# Mutating a minibinder against a Streptomyces pyridoxamine 5'-phosphate oxidase family protein

The surface covered by this binder combined a patch of β-strands with a neighboring loop bearing tryptophan, methionine and proline. It belonged to the target, a pyridoxamine 5'-phosphate oxidase family protein from Streptomyces.

Target sequence: MVQNNAFRALDRQECIGLLAKVPVGRVVYTRQALPAVLPVNFALDTDASVLLCTSATSDLVRAIDGSVVAFEGDEFDPVTRSGWSVVVTGRAAVVTDPAEHERLSRSGPGSWMPMRDEVFVRIASEVISGRELIGARAAL

The starting design was a helical minibinder of 72 residues: SEEEYKMADEMAKKALPYLRKKGIGQARKVRASVMVELQDFSDELKEYMQKLLDEVIAEVDKEEKARKGISS

Structure prediction before any mutation:
Amino acid sequence: MVQNNAFRALDRQECIGLLAKVPVGRVVYTRQALPAVLPVNFALDTDASVLLCTSATSDLVRAIDGSVVAFEGDEFDPVTRSGWSVVVTGRAAVVTDPAEHERLSRSGPGSWMPMRDEVFVRIASEVISGRELIGARAAL
Amino acid sequence: SEEEYKMADEMAKKALPYLRKKGIGQARKVRASVMVELQDFSDELKEYMQKLLDEVIAEVDKEEKARKGISS
Repeated sequence: MVQNNAFRALDRQECIGLLAKVPVGRVVYTRQALPAVLPVNFALDTDASVLLCTSATSDLVRAIDGSVVAFEGDEFDPVTRSGWSVVVTGRAAVVTDPAEHERLSRSGPGSWMPMRDEVFVRIASEVISGRELIGARAAL
Repeated sequence: SEEEYKMADEMAKKALPYLRKKGIGQARKVRASVMVELQDFSDELKEYMQKLLDEVIAEVDKEEKARKGISS
């Protein structure tokens, strides 16, 4: 029998666990009435919100602060033809509390190069959904 | 600045063992996110970092393909 691929819906806890394993995702947002996608470093906070680190002067911050956005993380292996994709949808807000900012500077998402005007953006985990692609051999 | 180049060199040196563990797919995504982080840096530093990351990614790709028996 040949069963090439199967999709399985992931529950919330599975989605959170998978996102924790990858360092980069994509923010999907509206910029000037058009869809935009930007790859970003991220981390998950304890409430499963998505934390981004970026520059305070970036166009990203101005475009997403106060808005509902999507964040997508994934991992696919073309050899096994398996992987997963998770989308978090929620309101994005700049972290303004100085104590929160200090905490995130020590333990939150980092940048590969130092930023002069580092800020953090939190995307609330209002909706989390995900799918797993199960490779043909694994489906047996 | 010279300090920025030193930081870039140290970052690339640390990136290779990390990205080797994550695999080529994640390595390419990390490269994309780094270039976004650098958007406010000089064009000269961006070009330098791009070369370093391309070398890291090429090494990760080569090693992963050799492990899977794929040649590119």

All structures and outcomes here were computed, and none was measured. Each step introduced two binder mutations into the template, meaning the best design so far.

## Step 1: A8Q and L38H

The A8Q/L38H variant was expected to bind the target far more weakly than the template. Binder L38, in helix 2, had packed against target M113, which A8 in helix 1 only grazed. The variant could not be placed reliably, perhaps because polar side chains suited this methionine poorly.

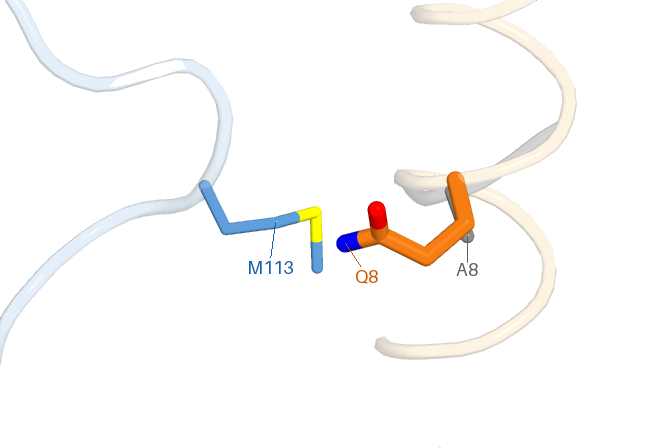
A8Q near target M113, overlaid on the template's pose, with the old side chain gray, the new one orange and target residues blue. Throughout, dashed lines are the polar contacts of just the one model drawn; a bond that most other predictions lack is treated as absent in the text.

## Step 2: E4R and M11K

When E4R and M11K were modeled, the complex was destabilized. In helix 1, binder M11 had rested on target W112, while E4 scarcely reached target M113. No dependable pose emerged, but placing a charge in the hydrophobic packing around the tryptophan was a plausible cause.

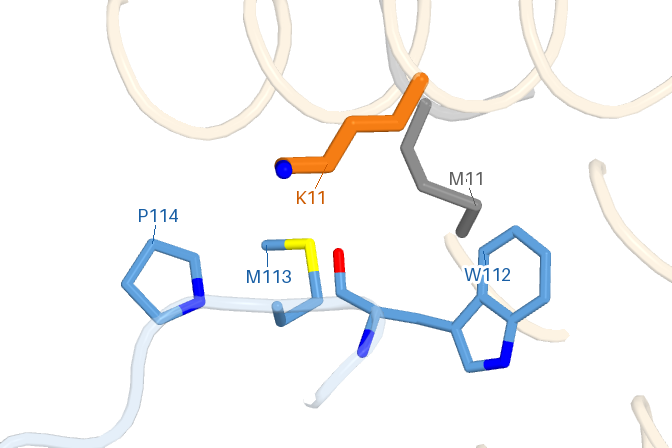
M11K, overlaid on the template's pose, with target W112, M113 and P114.

## Step 3: M7W and K29G

The model indicated that M7W with K29G weakened the interface. Binder M7 had lain against target M113 and P114, and K29 in helix 2 had packed on target V24 and formed a salt bridge with target D74. Tryptophan added bulk, while glycine removed the charge and may have loosened the helix. The resulting contacts were uncertain.

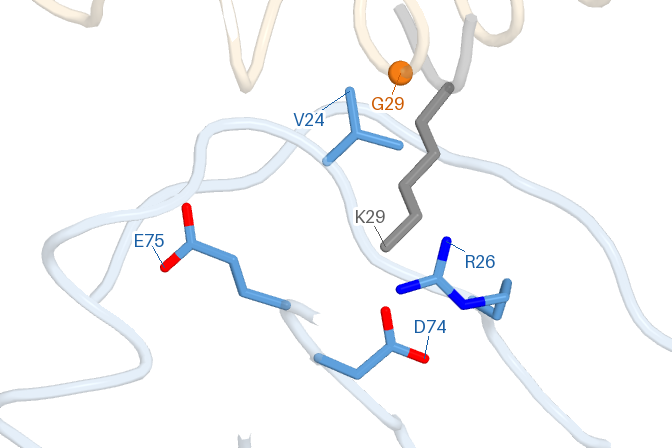
K29G with target V24, R26, D74 and E75.

## Step 4: A8S and E37P

Variant A8S/E37P behaved in the prediction as a severely compromised binder. Binder E37, in helix 2, had hydrogen-bonded to target N41 and the backbone of target W112 and M113. Proline lacks the carboxylate and distorts helices, so it was a likelier cause than the peripheral A8S, although no clear pose confirmed this.

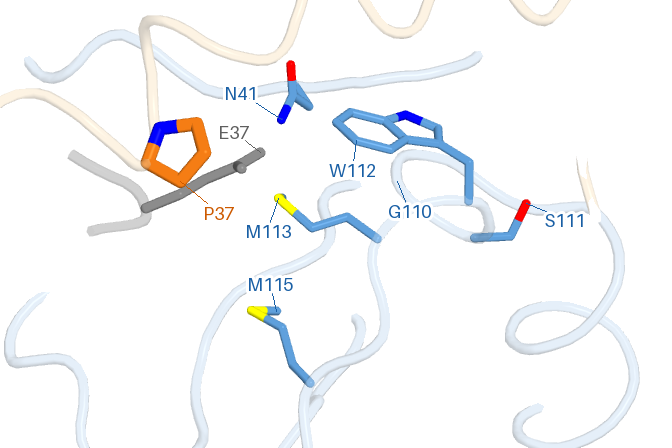
E37P with target N41, S111, W112 and M113.

## Step 5: K29E and E37V

Here K29E and E37V were examined, and predicted binding was diminished. The variant's placement was unresolved, but K29E put an acid where the binder had paired with target D74, and valine could not supply the side-chain hydrogen bonds of binder E37. Either could have contributed.

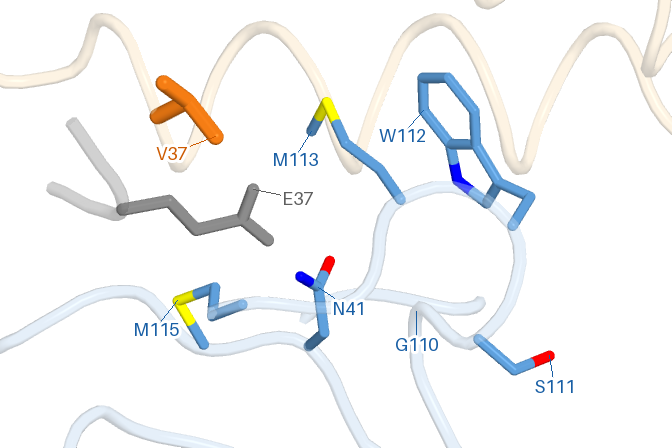
E37V with target N41, S111, W112 and M113.

## Step 6: M7L and A15V

The M7L/A15V variant was expected to bind more tightly than the template. In helix 1, binder A15 had barely reached target W112, whereas V15 packed against it. Binder L7 kept the contact with target P114 but gave up M113.

Elsewhere, binder K14 gained packing on target W112 and a hydrogen bond to the target S111 backbone, and binder S33 hydrogen-bonded to W112. Binder E37 lost its bond to target N41, and binder L38 and M49 left target M113. Fuller enclosure of the tryptophan may have outweighed these losses. Both mutations entered the template.

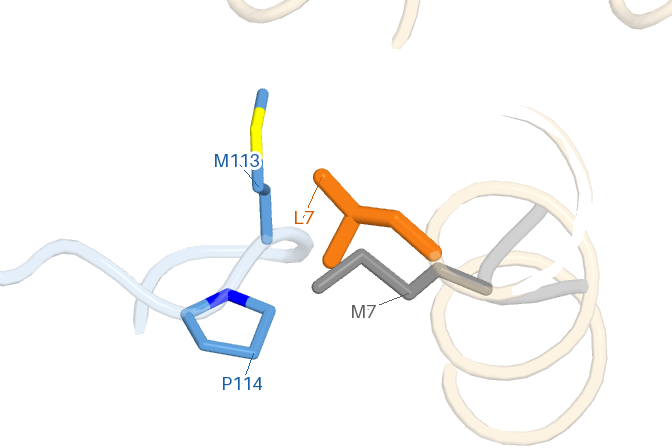
M7L with target M113 and P114, the old binder overlaid on the new pose.

## Step 7: L7M and Q26Y

When L7M and Q26Y were modeled, the complex became less stable. Binder Q26, in helix 2, had touched target V22 and hydrogen-bonded to the target D74 backbone. Tyrosine may have fitted there poorly, but the pose was uncertain, and the return to methionine beside target P114 could also have mattered.

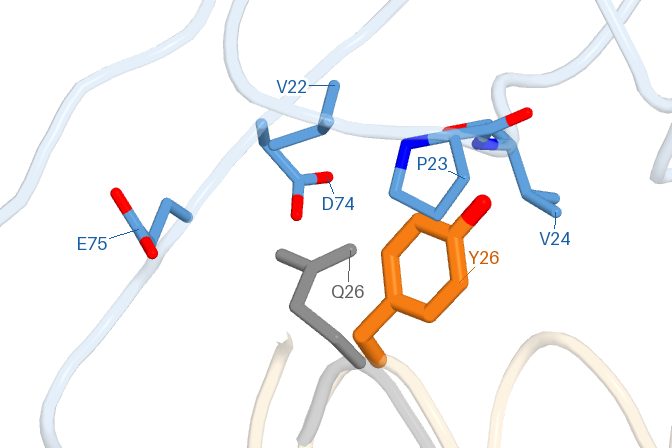
Q26Y, overlaid on the template's pose, with target V22, P23 and D74.

## Step 8: E37L and I70R

According to the model, E37L with I70R greatly weakened the interface. Binder I70, in a loop, had only brushed target V79. With no trustworthy pose, suspicion fell mainly on leucine, which could not accept the hydrogen bonds linking binder E37 to the target loop's backbone.

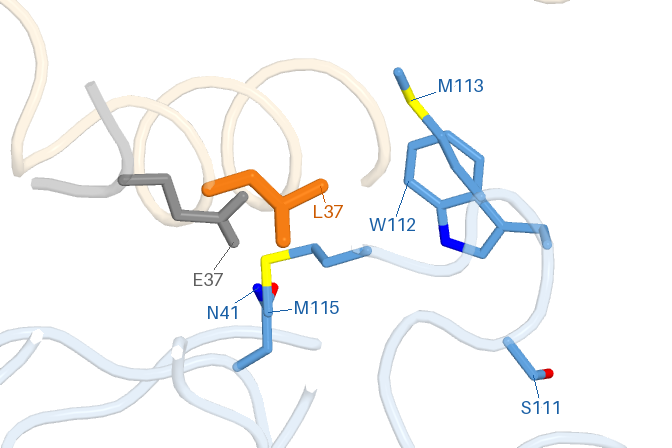
E37L with target N41, S111, W112 and M113.

## Step 9: V30S and S33P

Variant V30S/S33P was predicted to be a badly compromised binder. In helix 2, binder V30 had packed on target W112, while S33 had hydrogen-bonded to that tryptophan and nestled against target V24, P39 and V40. Lost hydrophobic surface, a lost hydroxyl and a distorted helix could each help explain why no convincing complex emerged.

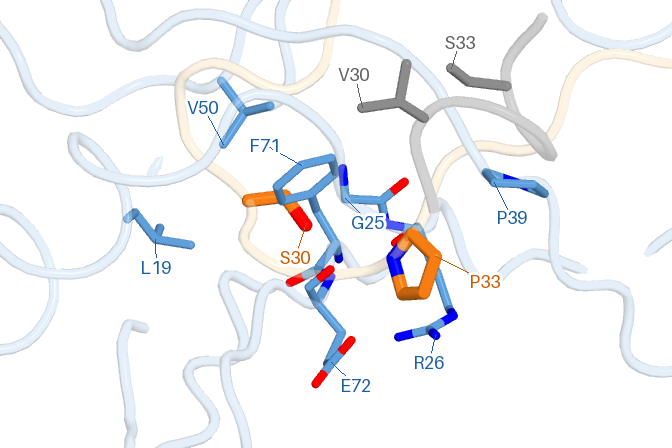
V30S and S33P, overlaid on the template's pose, with target G25, R26 and P39.

## Step 10: L7W and F41I

This step examined L7W and F41I, which diminished computed binding. Binder L7 had contacted target P114, and binder loop residue F41 had covered target M113. The new contacts were unresolved. Tryptophan at position 7 again accompanied a setback, suggesting crowding, but it was never tested alone.

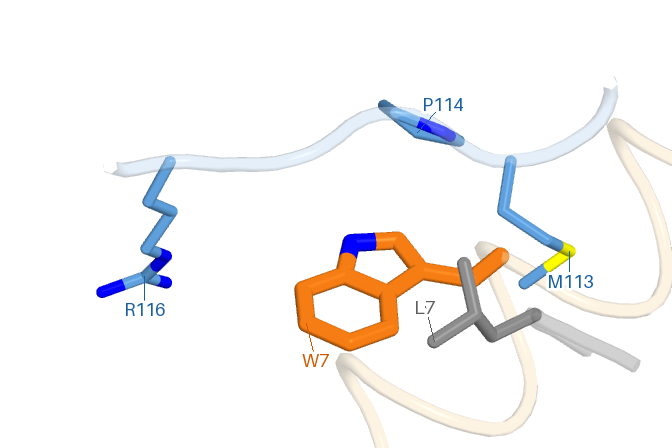
L7W with target M113, P114 and R116.

## Step 11: K29N and A32K

Compared with the template, the K29N/A32K variant was expected to bind far more weakly. Binder K29 had supplied the salt bridge to target D74, and the small A32 in helix 2 had sat against target P39. No reliable pose was found, possibly because asparagine lost the charge pairing while lysine lacked room.

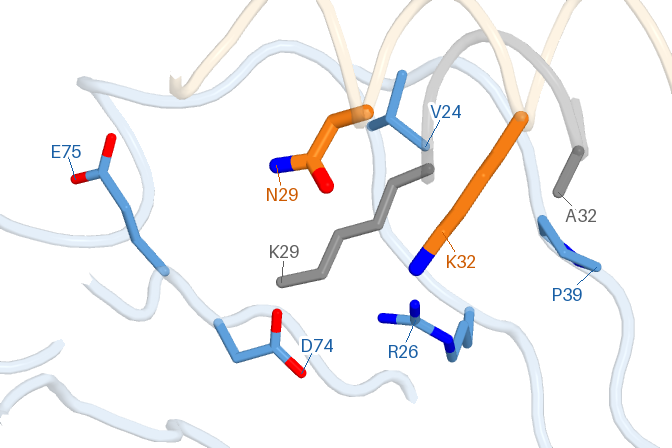
K29N and A32K with target V24, R26, P39 and D74.

## Step 12: E10Q and E37Y

When E10Q and E37Y were modeled, the complex was strongly destabilized. Binder E10, in helix 1, had merely skimmed target P114. Although the variant's position was uncertain, a bulky phenol seemed unlikely to reproduce the bonds from binder E37 to the backbone of target W112 and M113.

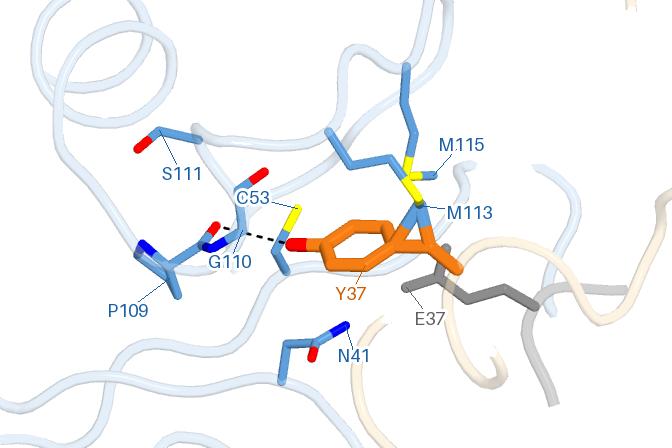
E37Y with target N41, S111, M113 and M115.

## Step 13: Q26E and A32R

The model indicated a much weaker interface with Q26E and A32R. Glutamate could not donate a hydrogen bond as binder Q26 could, and risked repelling target D74. Arginine may have crowded target P39, where binder A32 had fitted. Without a clear pose, both explanations remained tentative.

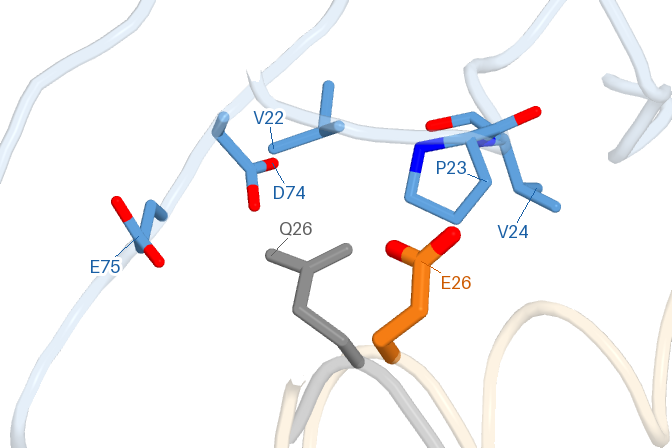
Q26E, overlaid on the template's pose, with target V22, D74 and E75.

## Step 14: P17A and Q39M

Variant P17A/Q39M behaved in the prediction as a greatly improved binder. Binder loop residue Q39 had made no steady contact, whereas M39 packed on target strand residues L38 and P39, a natural match for a flexible hydrophobic side chain. Binder position 17 had no lasting target contact in either form, but removing proline may have regularized helix 1, so neither mutation could take sole credit.

The pose also shifted. Binder K29 now packed on target P23, binder V36 reached target V24, and the binder S33 backbone hydrogen-bonded to target N41. Binder Y18 left target P23, and binder Q26 released target V22 and D74. This variant became the template.

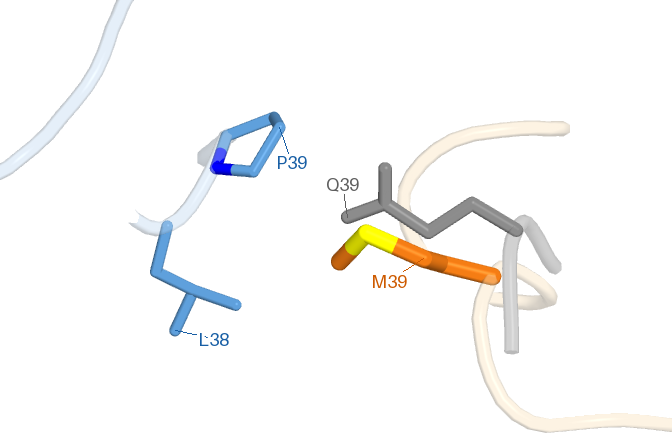
Q39M with target L38 and P39, the old binder overlaid on the new pose.

## Step 15: K29N and A32K

Here K29N and A32K were examined again, and predicted binding was enhanced. Binder N29 kept the packing on target P23 but lost the lysine's hydrogen bond to the target K21 backbone. Binder K32 packed on target P23, which alanine had only grazed, and binder S33 gained packing on target W112.

The same pair had fared very poorly in step 11. In the shifted pose, however, binder K29 had no salt bridge to lose, and A32 no longer pressed on target P39, which probably explained the reversal. Both mutations were carried forward.

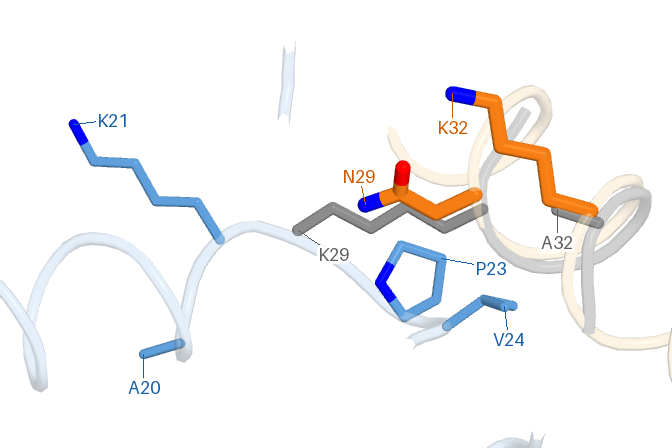
K29N and A32K with target A20, K21, P23 and V24.

## Step 16: E10R and N29H

The E10R/N29H variant was expected to bind about as tightly as the template. Binder R10, like the glutamate before it, hardly touched target P114. Binder H29 stayed against target P23 and added a hydrogen bond to the target K21 backbone, but that extra bond brought no evident net gain. The template was retained.

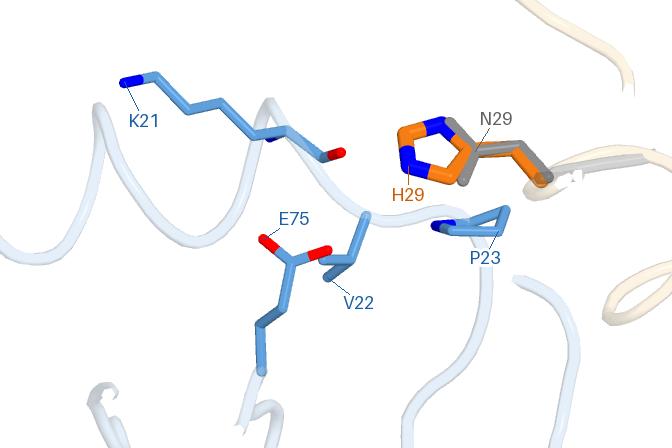
N29H with target K21, V22, P23 and E75.

## The design carrying M7L, A15V, P17A, K29N, A32K and Q39M

The best design came from step 15. Its interface was modeled with confidence, and its predicted binding was far better than that of the starting design.

Final sequence: SEEEYKLADEMAKKVLAYLRKKGIGQARNVRKSVMVELMDFSDELKEYMQKLLDEVIAEVDKEEKARKGISS

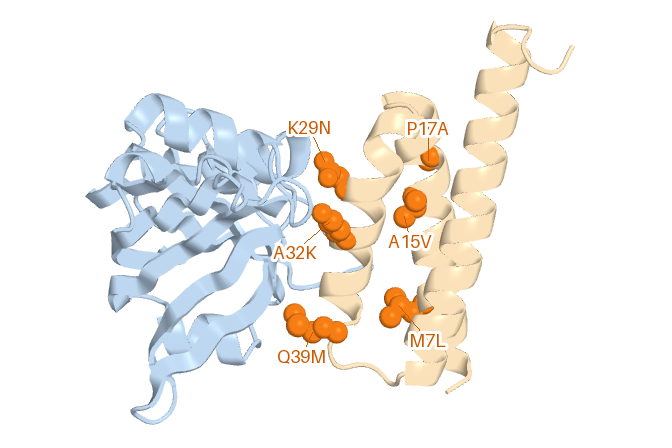
The whole final complex, with the target pale blue, the binder pale orange and side chains differing from the start as orange spheres.

## What the predictions favored

The predictions favored a binder that surrounded target W112 with nonpolar surface, supplied by M11, V15, Y18, V30, V34 and the aliphatic stem of K14. Binder L7 and F41 extended this cover to target M113, with L7 also reaching P114. On the target strands, binder V36 met V24 and V40, and binder M39 met L38 and P39, so hydrophobic side chains appeared to suit both positions.

The favored polar core combined a small serine at binder position 33 with glutamate at 37, both hydrogen-bonding to target N41 and the tryptophan loop. Every variant replacing E37 fared worse, although each carried a second mutation. Binder positions 29 and 32 seemed to depend on the pose: lysine and alanine suited target D74 and P39, whereas beside target P23, asparagine or histidine served at 29 and lysine at 32.

Within the limits of paired mutations, the predictions argued against proline at binder positions 33 and 37, polar replacements at 11, 30 and 38, and tryptophan at 7.